# Fitting a Two-Helix Minibinder to a Cupin Domain

Our starting design was a 67-residue minibinder whose two helices lay against the strands and neighbouring loops of a cupin domain protein from Planctomycetia.

Target sequence: MQQNLFGNIPSSLPDELIETLASGDKVRVERIVSQGHHSAEDFWYDQEEAEWVLLLKGNARLVFQDPAEAVELQPGDYVLIAAHRKHRVDWTAPDTQTIWLAVFFRESTDD

Starting binder: SKAIINKADKAALPLYEVLSKYMKNPGLIKQIVSLVRSALIEEREERAAEAKAAAKSGGKGHKKHHN

Structure prediction before any mutation:
């Protein structure tokens, strides 16, 4: 695999750019690129998968429910989001690209 | 520098651990972790270079630390 995680990104991003880098039976790895994109105010993610997400470049703010929490992310910061924990992307920097690495995975209930 | 490498390693180890639990391809895991580690090092080097260039150009209006 010869890839550059900061390469091959269009200068204009009307929507987030999502690229699957790898997948398996219980796991998916994505590169996500944002540029000012954020969740609508009343929108909350509620995902079947857990998500380990790392910010590689840029700046972002995540907001969670139950318990309510806001997390500021800088390059090198990561968060583990449990399955069904409601969250939203509150903000991503509008004047630079924010590049994320996300690992979505399903945990067995019998583990 | 060592500080830049240490930050990249602090993110790379948890990534390796989660991937190893759910992926069955050690070569692919190593490639992903290596790409992430390299990206974090590159980002820190770009930050440092930008800070140095701003200081050299006399662009004093960009100081965020005016306290």
């Amino acid at each position: 695999m010869q890839q550059n995680l900061f390469g091959n990104i269009p200068s204009s991003l009307p929507d987030e750019l999502i690229e699957t880098l790898a997948s398996g039976d219980k796991v998916r790895v994505e590169r996500i690129v944002s540029q000012g994109h954020h969740s609508a105010e009343d929108f909350w993610y509620d995902q079947e998968e857990a998500e380990w997400v790392l910010l590689l470049k840029g700046n972002a703010r995540l907001v969670f429910q139950d318990p309510a929490e806001a997390v500021e992310l800088q390059p090198g910061d990561y968060v583990l989001i449990a399955a069904h924990r409601k969250h939203r992307v509150d903000w991503t920097a509008p004047d630079t690209q924010t590049i994320w690495l996300a690992v979505f995975f399903r945990e067995s209930t019998d583990d | 520098s060592k500080a830049i490498i240490n930050k990249a390693d602090k993110a790379a180890l948890p990534l390796y651990e989660v991937l190893s639990k759910y992926m069955k391809n050690p070569g692919l895991i190593k490639q992903i972790v290596s790409l992430v580690r390299s990206a974090l090092i590159e980002e820190r080097e770009e930050r440092a270079a930008e800070a140095k260039a701003a200081a050299k150009s006399g662009g004093k209006g960009h100081k965020k630390h005016h306290n």

The first helix, from A11 to Y22, covered a largely hydrophobic stretch of the target that included V27, W52, L54, Y78, L101, V103 and F105. The second ran from the target's N-terminal residues M1, Q3, L5 and F6 across to L56, K57 and P75, with binder E46 forming a salt bridge to target K57.

Every structure and binding outcome here came from computation, and none was measured. Each mutant was built on, and compared with, the best design up to that point, which we will call the working design.

## 1. Mutant L15V+L40I

L15V+L40I gave a large predicted loss. Binder L15 had rested on target W52 and L101, and binder L40 on target L56, but the mutant could not be placed on the target with confidence. Both new residues branch close to the backbone and suit a helix less well than leucine, and valine is also shorter. Either change could have been responsible.

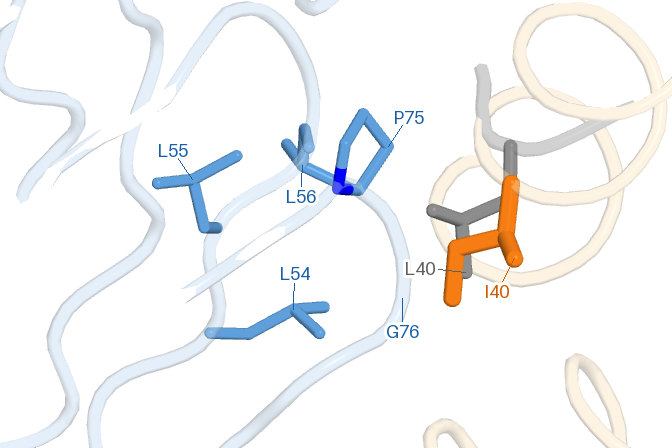
L40I near target L54, L56 and P75, with the old side chain in gray, the new one in orange and the target's residues in blue. Dashes in these pictures mark polar contacts in a single prediction; the discussion ignores those that don't recur across predictions.

## 2. Mutant V36A

V36A left the score essentially level. Valine, in the second helix, had pressed on target L101, whereas alanine only grazed L5, L54, L56 and L101. Meanwhile binder I32 reached target V29, A39 reached L56, and L40 reached G76, which may have made up for the lost bulk. We stayed with the starting design.

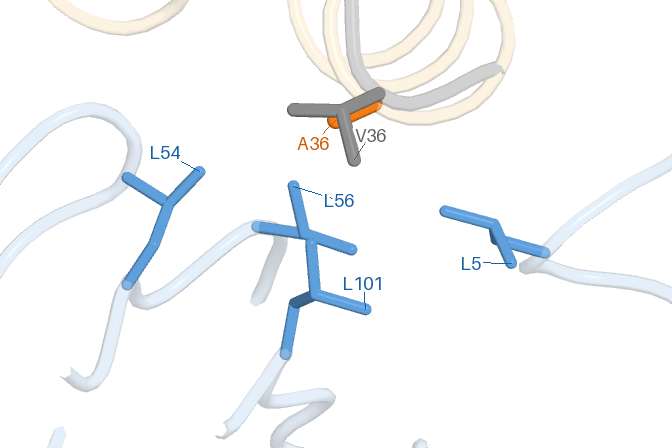
V36A among target L5, L54, L56 and L101.

## 3. Mutant L15F+Y22M

L15F+Y22M was far inferior by the score. Binder Y22 had lain against target V27, F105 and E107 at the end of the first helix, and no reliable binding pose emerged for the mutant. Methionine gave up a broad, flat ring there, while phenylalanine added bulk where L15 had met target W52 and L101. The two effects could not be separated.

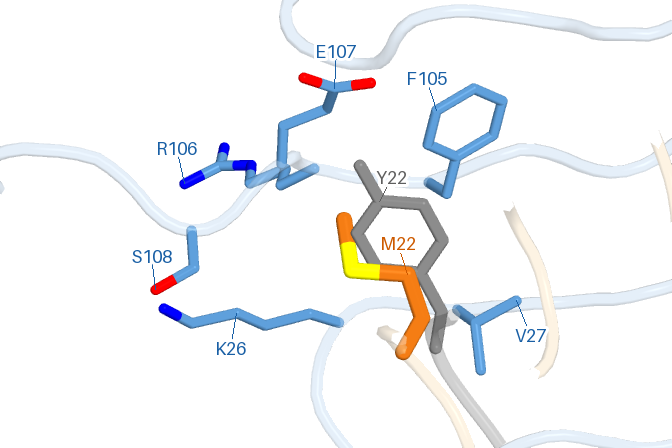
Y22M beside target V27, F105 and E107.

## 4. Mutant I32E

I32E was expected to hurt binding. Isoleucine had touched target M1, whereas glutamate lay against target A22, and binder L28, Q31 and L35 all lost their hold on M1. A charged group probably fitted poorly in this small hydrophobic cluster around the target's N-terminus.

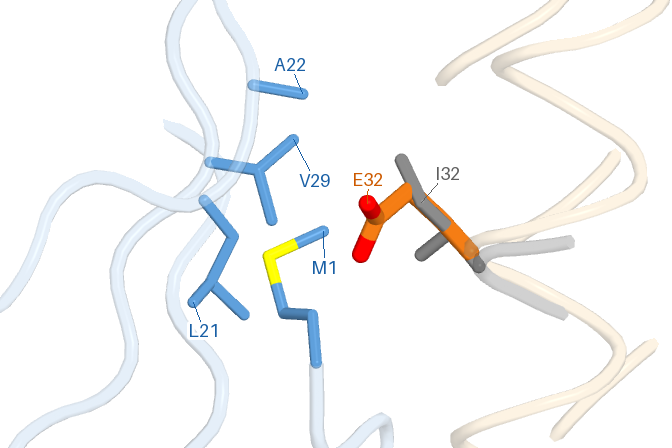
I32E with target M1, L21, A22 and V29.

## 5. Mutant P14S

P14S produced a predicted gain. Proline had sat in the first helix against target W52 and Y78. Serine kept both contacts and added a hydrogen bond to W52. Nearby, binder K7 formed a hydrogen bond to the backbone of target P75, A11 met Y78, and L40 met G76.

Serine's small side chain offers a polar partner for the tryptophan ring's NH, and removing proline restores a backbone NH to the helix. Either could plausibly have helped. This mutant became the working design.

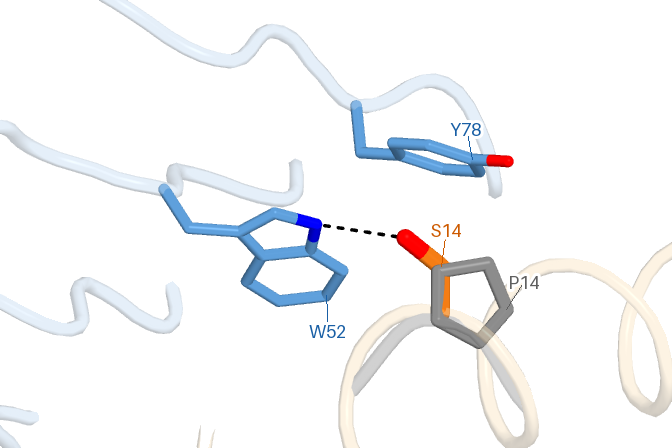
P14S against target W52 and Y78.

## 6. Mutant V36H

With V36H came a large predicted loss. The contact between valine and target L101 gave way to a complex with no trustworthy pose. Since alanine had been tolerated here, the likely trouble was forcing a larger, polar ring into a space lined by target leucines.

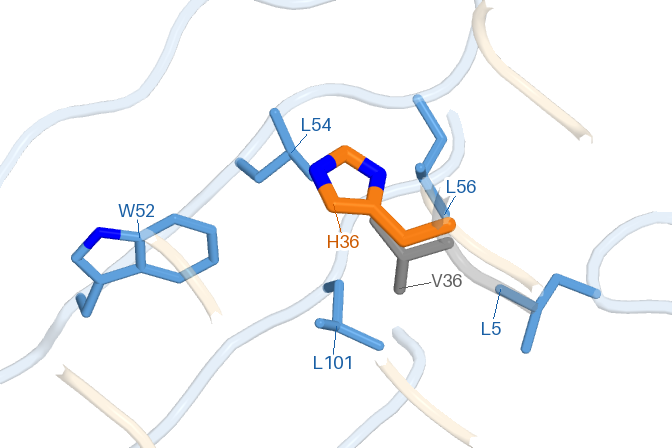
V36H, laid onto the earlier design's pose, among target L5, W52, L54, L56 and L101.

## 7. Mutant V18I+R44L

V18I+R44L was superior by the score. In the first helix, isoleucine kept valine's contacts with target W52 and F105 and extended to V103. In the second, arginine had made no lasting contact, but leucine settled on target P75. Binder R47 also gained hydrogen bonds to target N59 and the backbone of G58.

Both changes put more nonpolar surface against nonpolar partners, a plausible source of the gain, though neither was tested alone. The working design now carried P14S+V18I+R44L.

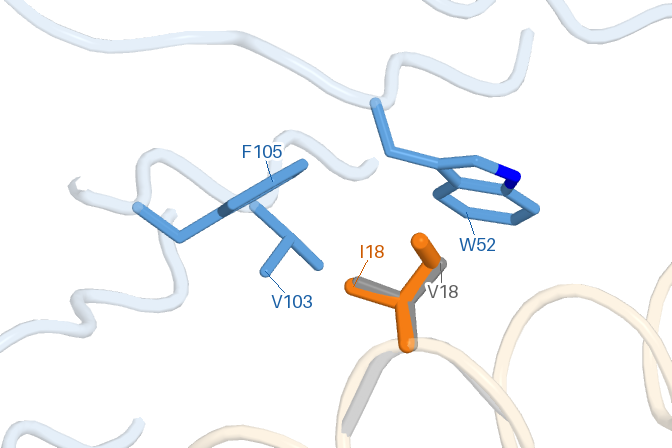
V18I beside target W52, V103 and F105.

## 8. Mutant V36A+H62K

V36A+H62K made no appreciable difference to predicted binding. Alanine again traded valine's contact with target L101 for a light touch on L5, L56 and L101, while binder A11 picked up target L54 and I32 picked up V29. Position 62, in the binder's tail, stayed free of the target with either residue. Neither change was kept.

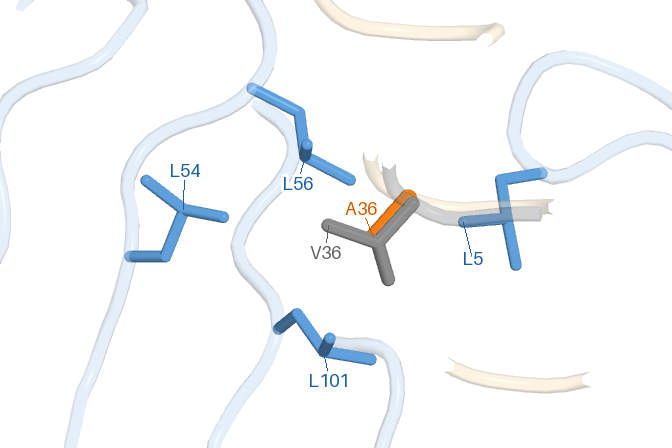
V36A near target L5, L56 and L101.

## 9. Mutant L35Q

By the score, L35Q was about even with the working design. Leucine had leaned on target Q3 and L5, while glutamine merely brushed Q2, Q3 and L5, and binder Q31 lost target M1. This partly polar edge of the site apparently did not require a leucine, but the change was not adopted.

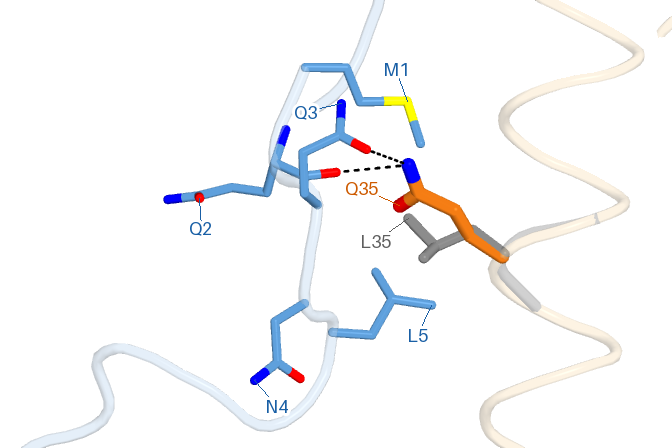
L35Q alongside target residues M1 to L5.

## 10. Mutant L15F+E43Q

L15F+E43Q led to a predicted loss. Phenylalanine retained target W52 and L101 and added V29 and V103, and binder M23 reached target A22 and S23. In the second helix, however, glutamine kept only K57 of glutamate's target partners F6, K57 and P75, and binder E42 also left F6.

Removing a negative charge beside a lysine may have mattered, or the larger ring may have shifted the binder. Neither change was isolated, but the extra contacts around F15 were not enough to make a better design.

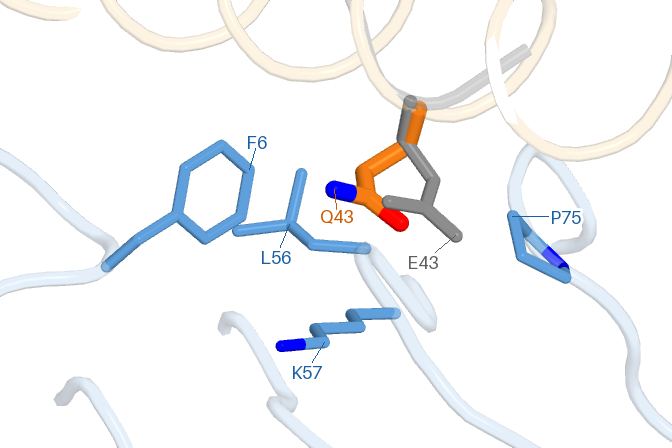
E43Q with target F6, L56, K57 and P75.

## 11. Mutant N67Q

N67Q was predicted to be neutral. The binder's last residue had no persistent contact with the target as either amide, so the extra length presumably had nothing to act on. The working design stood.

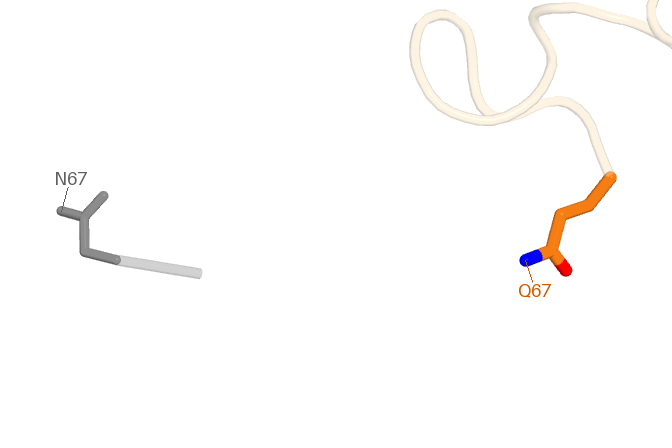
N67Q, with the old binder laid onto the new pose and no target residue close enough to be drawn.

## 12. Mutant V36A+N67Q

V36A+N67Q was expected neither to help nor to hurt. Alanine loosened the contact with target L101 and skimmed L5 and L56, binder A11 gained target L54, and position 67 remained out of contact. Two changes that had been neutral separately were neutral together, and we kept neither.

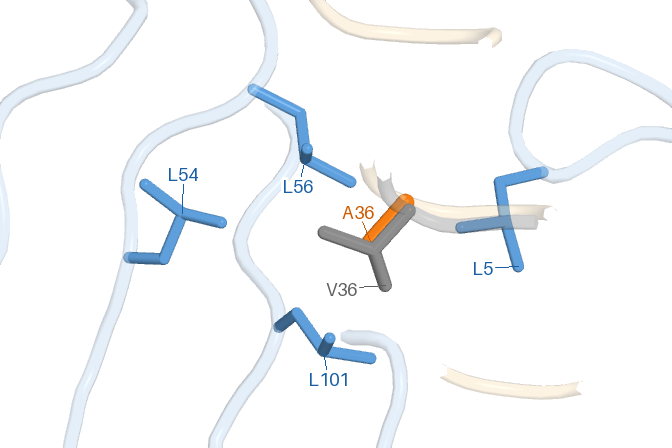
V36A facing target L5, L54, L56 and L101.

## 13. Mutant L35Q+V36A

The score hardly moved for L35Q+V36A. This time glutamine preserved leucine's contacts with target Q3 and L5 and formed a hydrogen bond to the backbone of Q2. Alanine sat only lightly on target L5, L56 and L101, and binder A11 again met L54. The new bond brought no net advantage, perhaps because exposed polar groups bond about as well to water. The working design was unchanged.

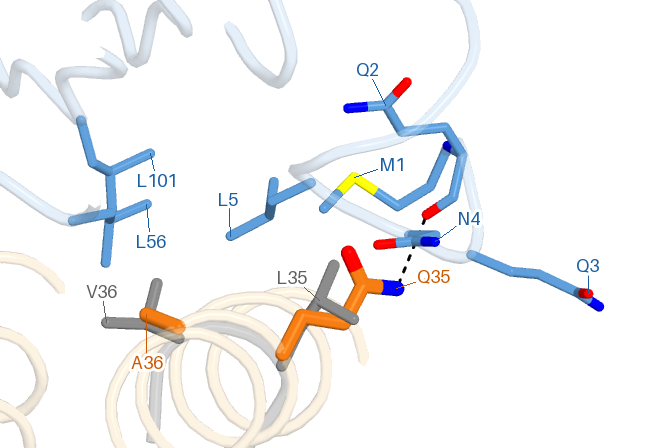
L35Q+V36A near target Q2, Q3, L5, L56 and L101.

## 14. Mutant I32E

I32E, now on the P14S+V18I+R44L background, registered a predicted loss. Glutamate gave up isoleucine's contact with target M1 and made only glancing contact with L21. The same outcome on two backgrounds strengthened the inference that this position favors a nonpolar side chain over an acid.

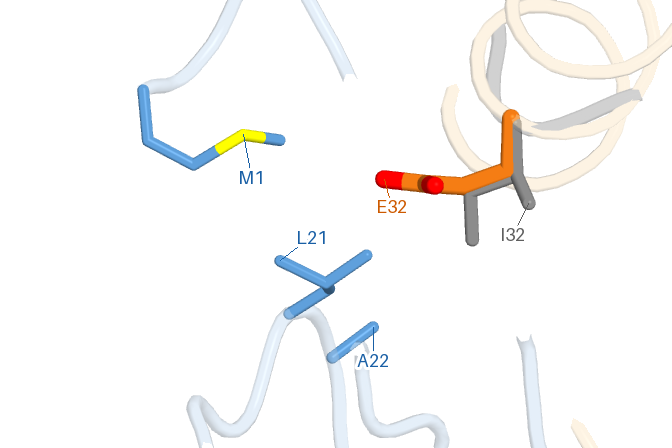
I32E near target M1, L21 and A22.

## 15. Mutant L19R+L35T

L19R+L35T was expected to hurt binding severely. Binder L19 had rested on target V103, but arginine found no stable partner. Its neighbours suffered too: binder L15 lost target L101, I18 lost V103, and Y22 lost V27. In the second helix, threonine kept target L5 but not Q3, and I32 gained V29.

Because the lost contacts clustered on the first helix, and position 35 had tolerated glutamine, a charge in the hydrophobic face was the likelier cause. Threonine's share remained unknown.

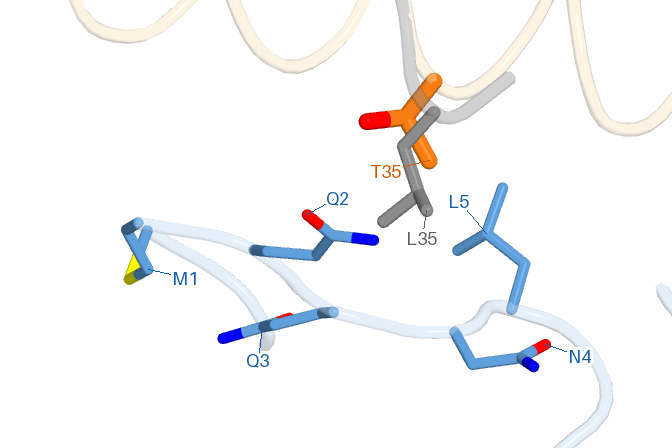
L35T beside target residues M1 to L5.

## 16. Mutant L35P+R47A

L35P+R47A proved inferior by the score. Proline scarcely reached target M1 and L5, where leucine had lain on Q3 and L5. Alanine lost all that R47 had supplied: hydrogen bonds to target N59 and the G58 backbone, and contact with P75. New contacts from binder I32 to target V29 and V36 to L5 did not compensate. Both a proline within the helix and the loss of that polar anchor could have contributed.

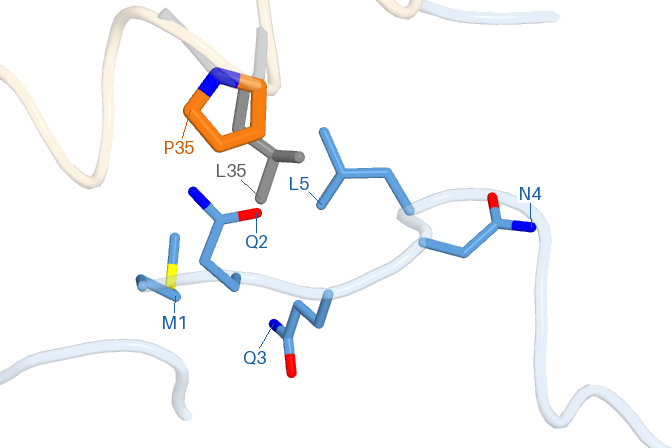
L35P next to target residues M1 to L5.

## 17. Mutant K10R+Q31K

K10R+Q31K brought no clear predicted gain or loss. Arginine at position 10 just skimmed target Y78, as lysine had, and lysine at position 31 lay on target M1, as glutamine had. Long polar side chains seemed interchangeable at these positions, and neither change was carried forward.

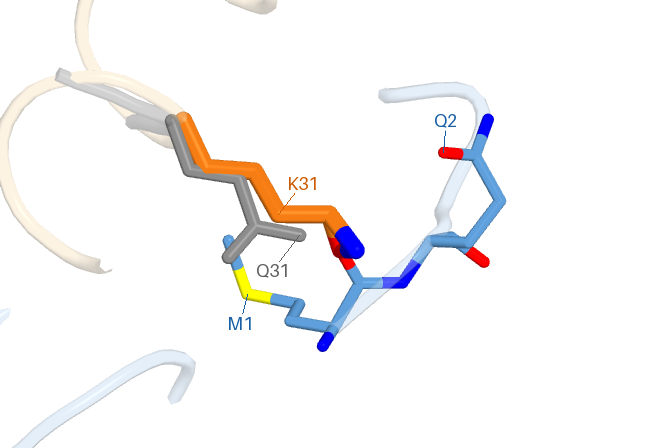
Q31K with target M1 and Q2.

## The final design and what the target favors

The best design overall was P14S+V18I+R44L, which was superior to the start by the score and had a confidently predicted interface.

Final binder: SKAIINKADKAALSLYEILSKYMKNPGLIKQIVSLVRSALIEELEERAAEAKAAAKSGGKGHKKHHN

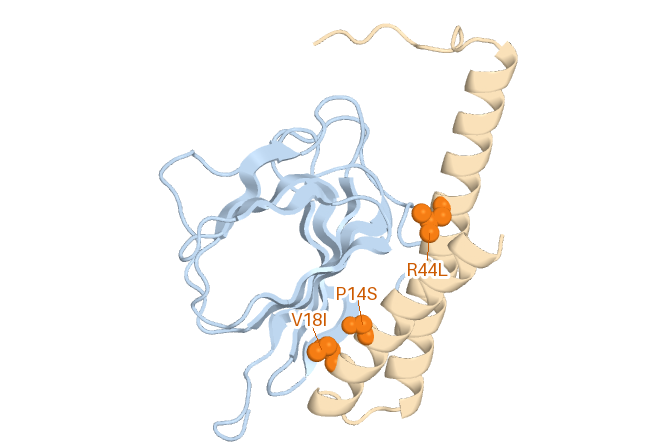
The whole final complex, with the target in pale blue, the binder in pale orange and the side chains that differ from the start as orange spheres.

The predictions favored a continuous hydrophobic face on the first helix, with binder L15, I18, L19 and Y22 covering target V27, W52, L101, V103 and F105. At its border, a small hydrogen-bonding serine at position 14 suited target W52 better than proline did.

On the second helix, the favored design had nonpolar residues at 32, 40 and 44, against target M1, L56 and P75 respectively, and a small one, valine or alanine, at 36. Polar contacts framed this core: binder K7 paired with target D77, E43 lay by K57, and R47 bonded to G58 and N59. Positions 10, 31, 62 and 67 accepted the polar replacements tried, and 35 accepted glutamine.

The clearest things to avoid, according to the predictions, were an acid at binder position 32 and a bulky polar ring at 36. Evidence from paired changes also argued for caution with a charge at 19, proline or threonine at 35, resizing L15, and replacing Y22, L40, E43 or R47.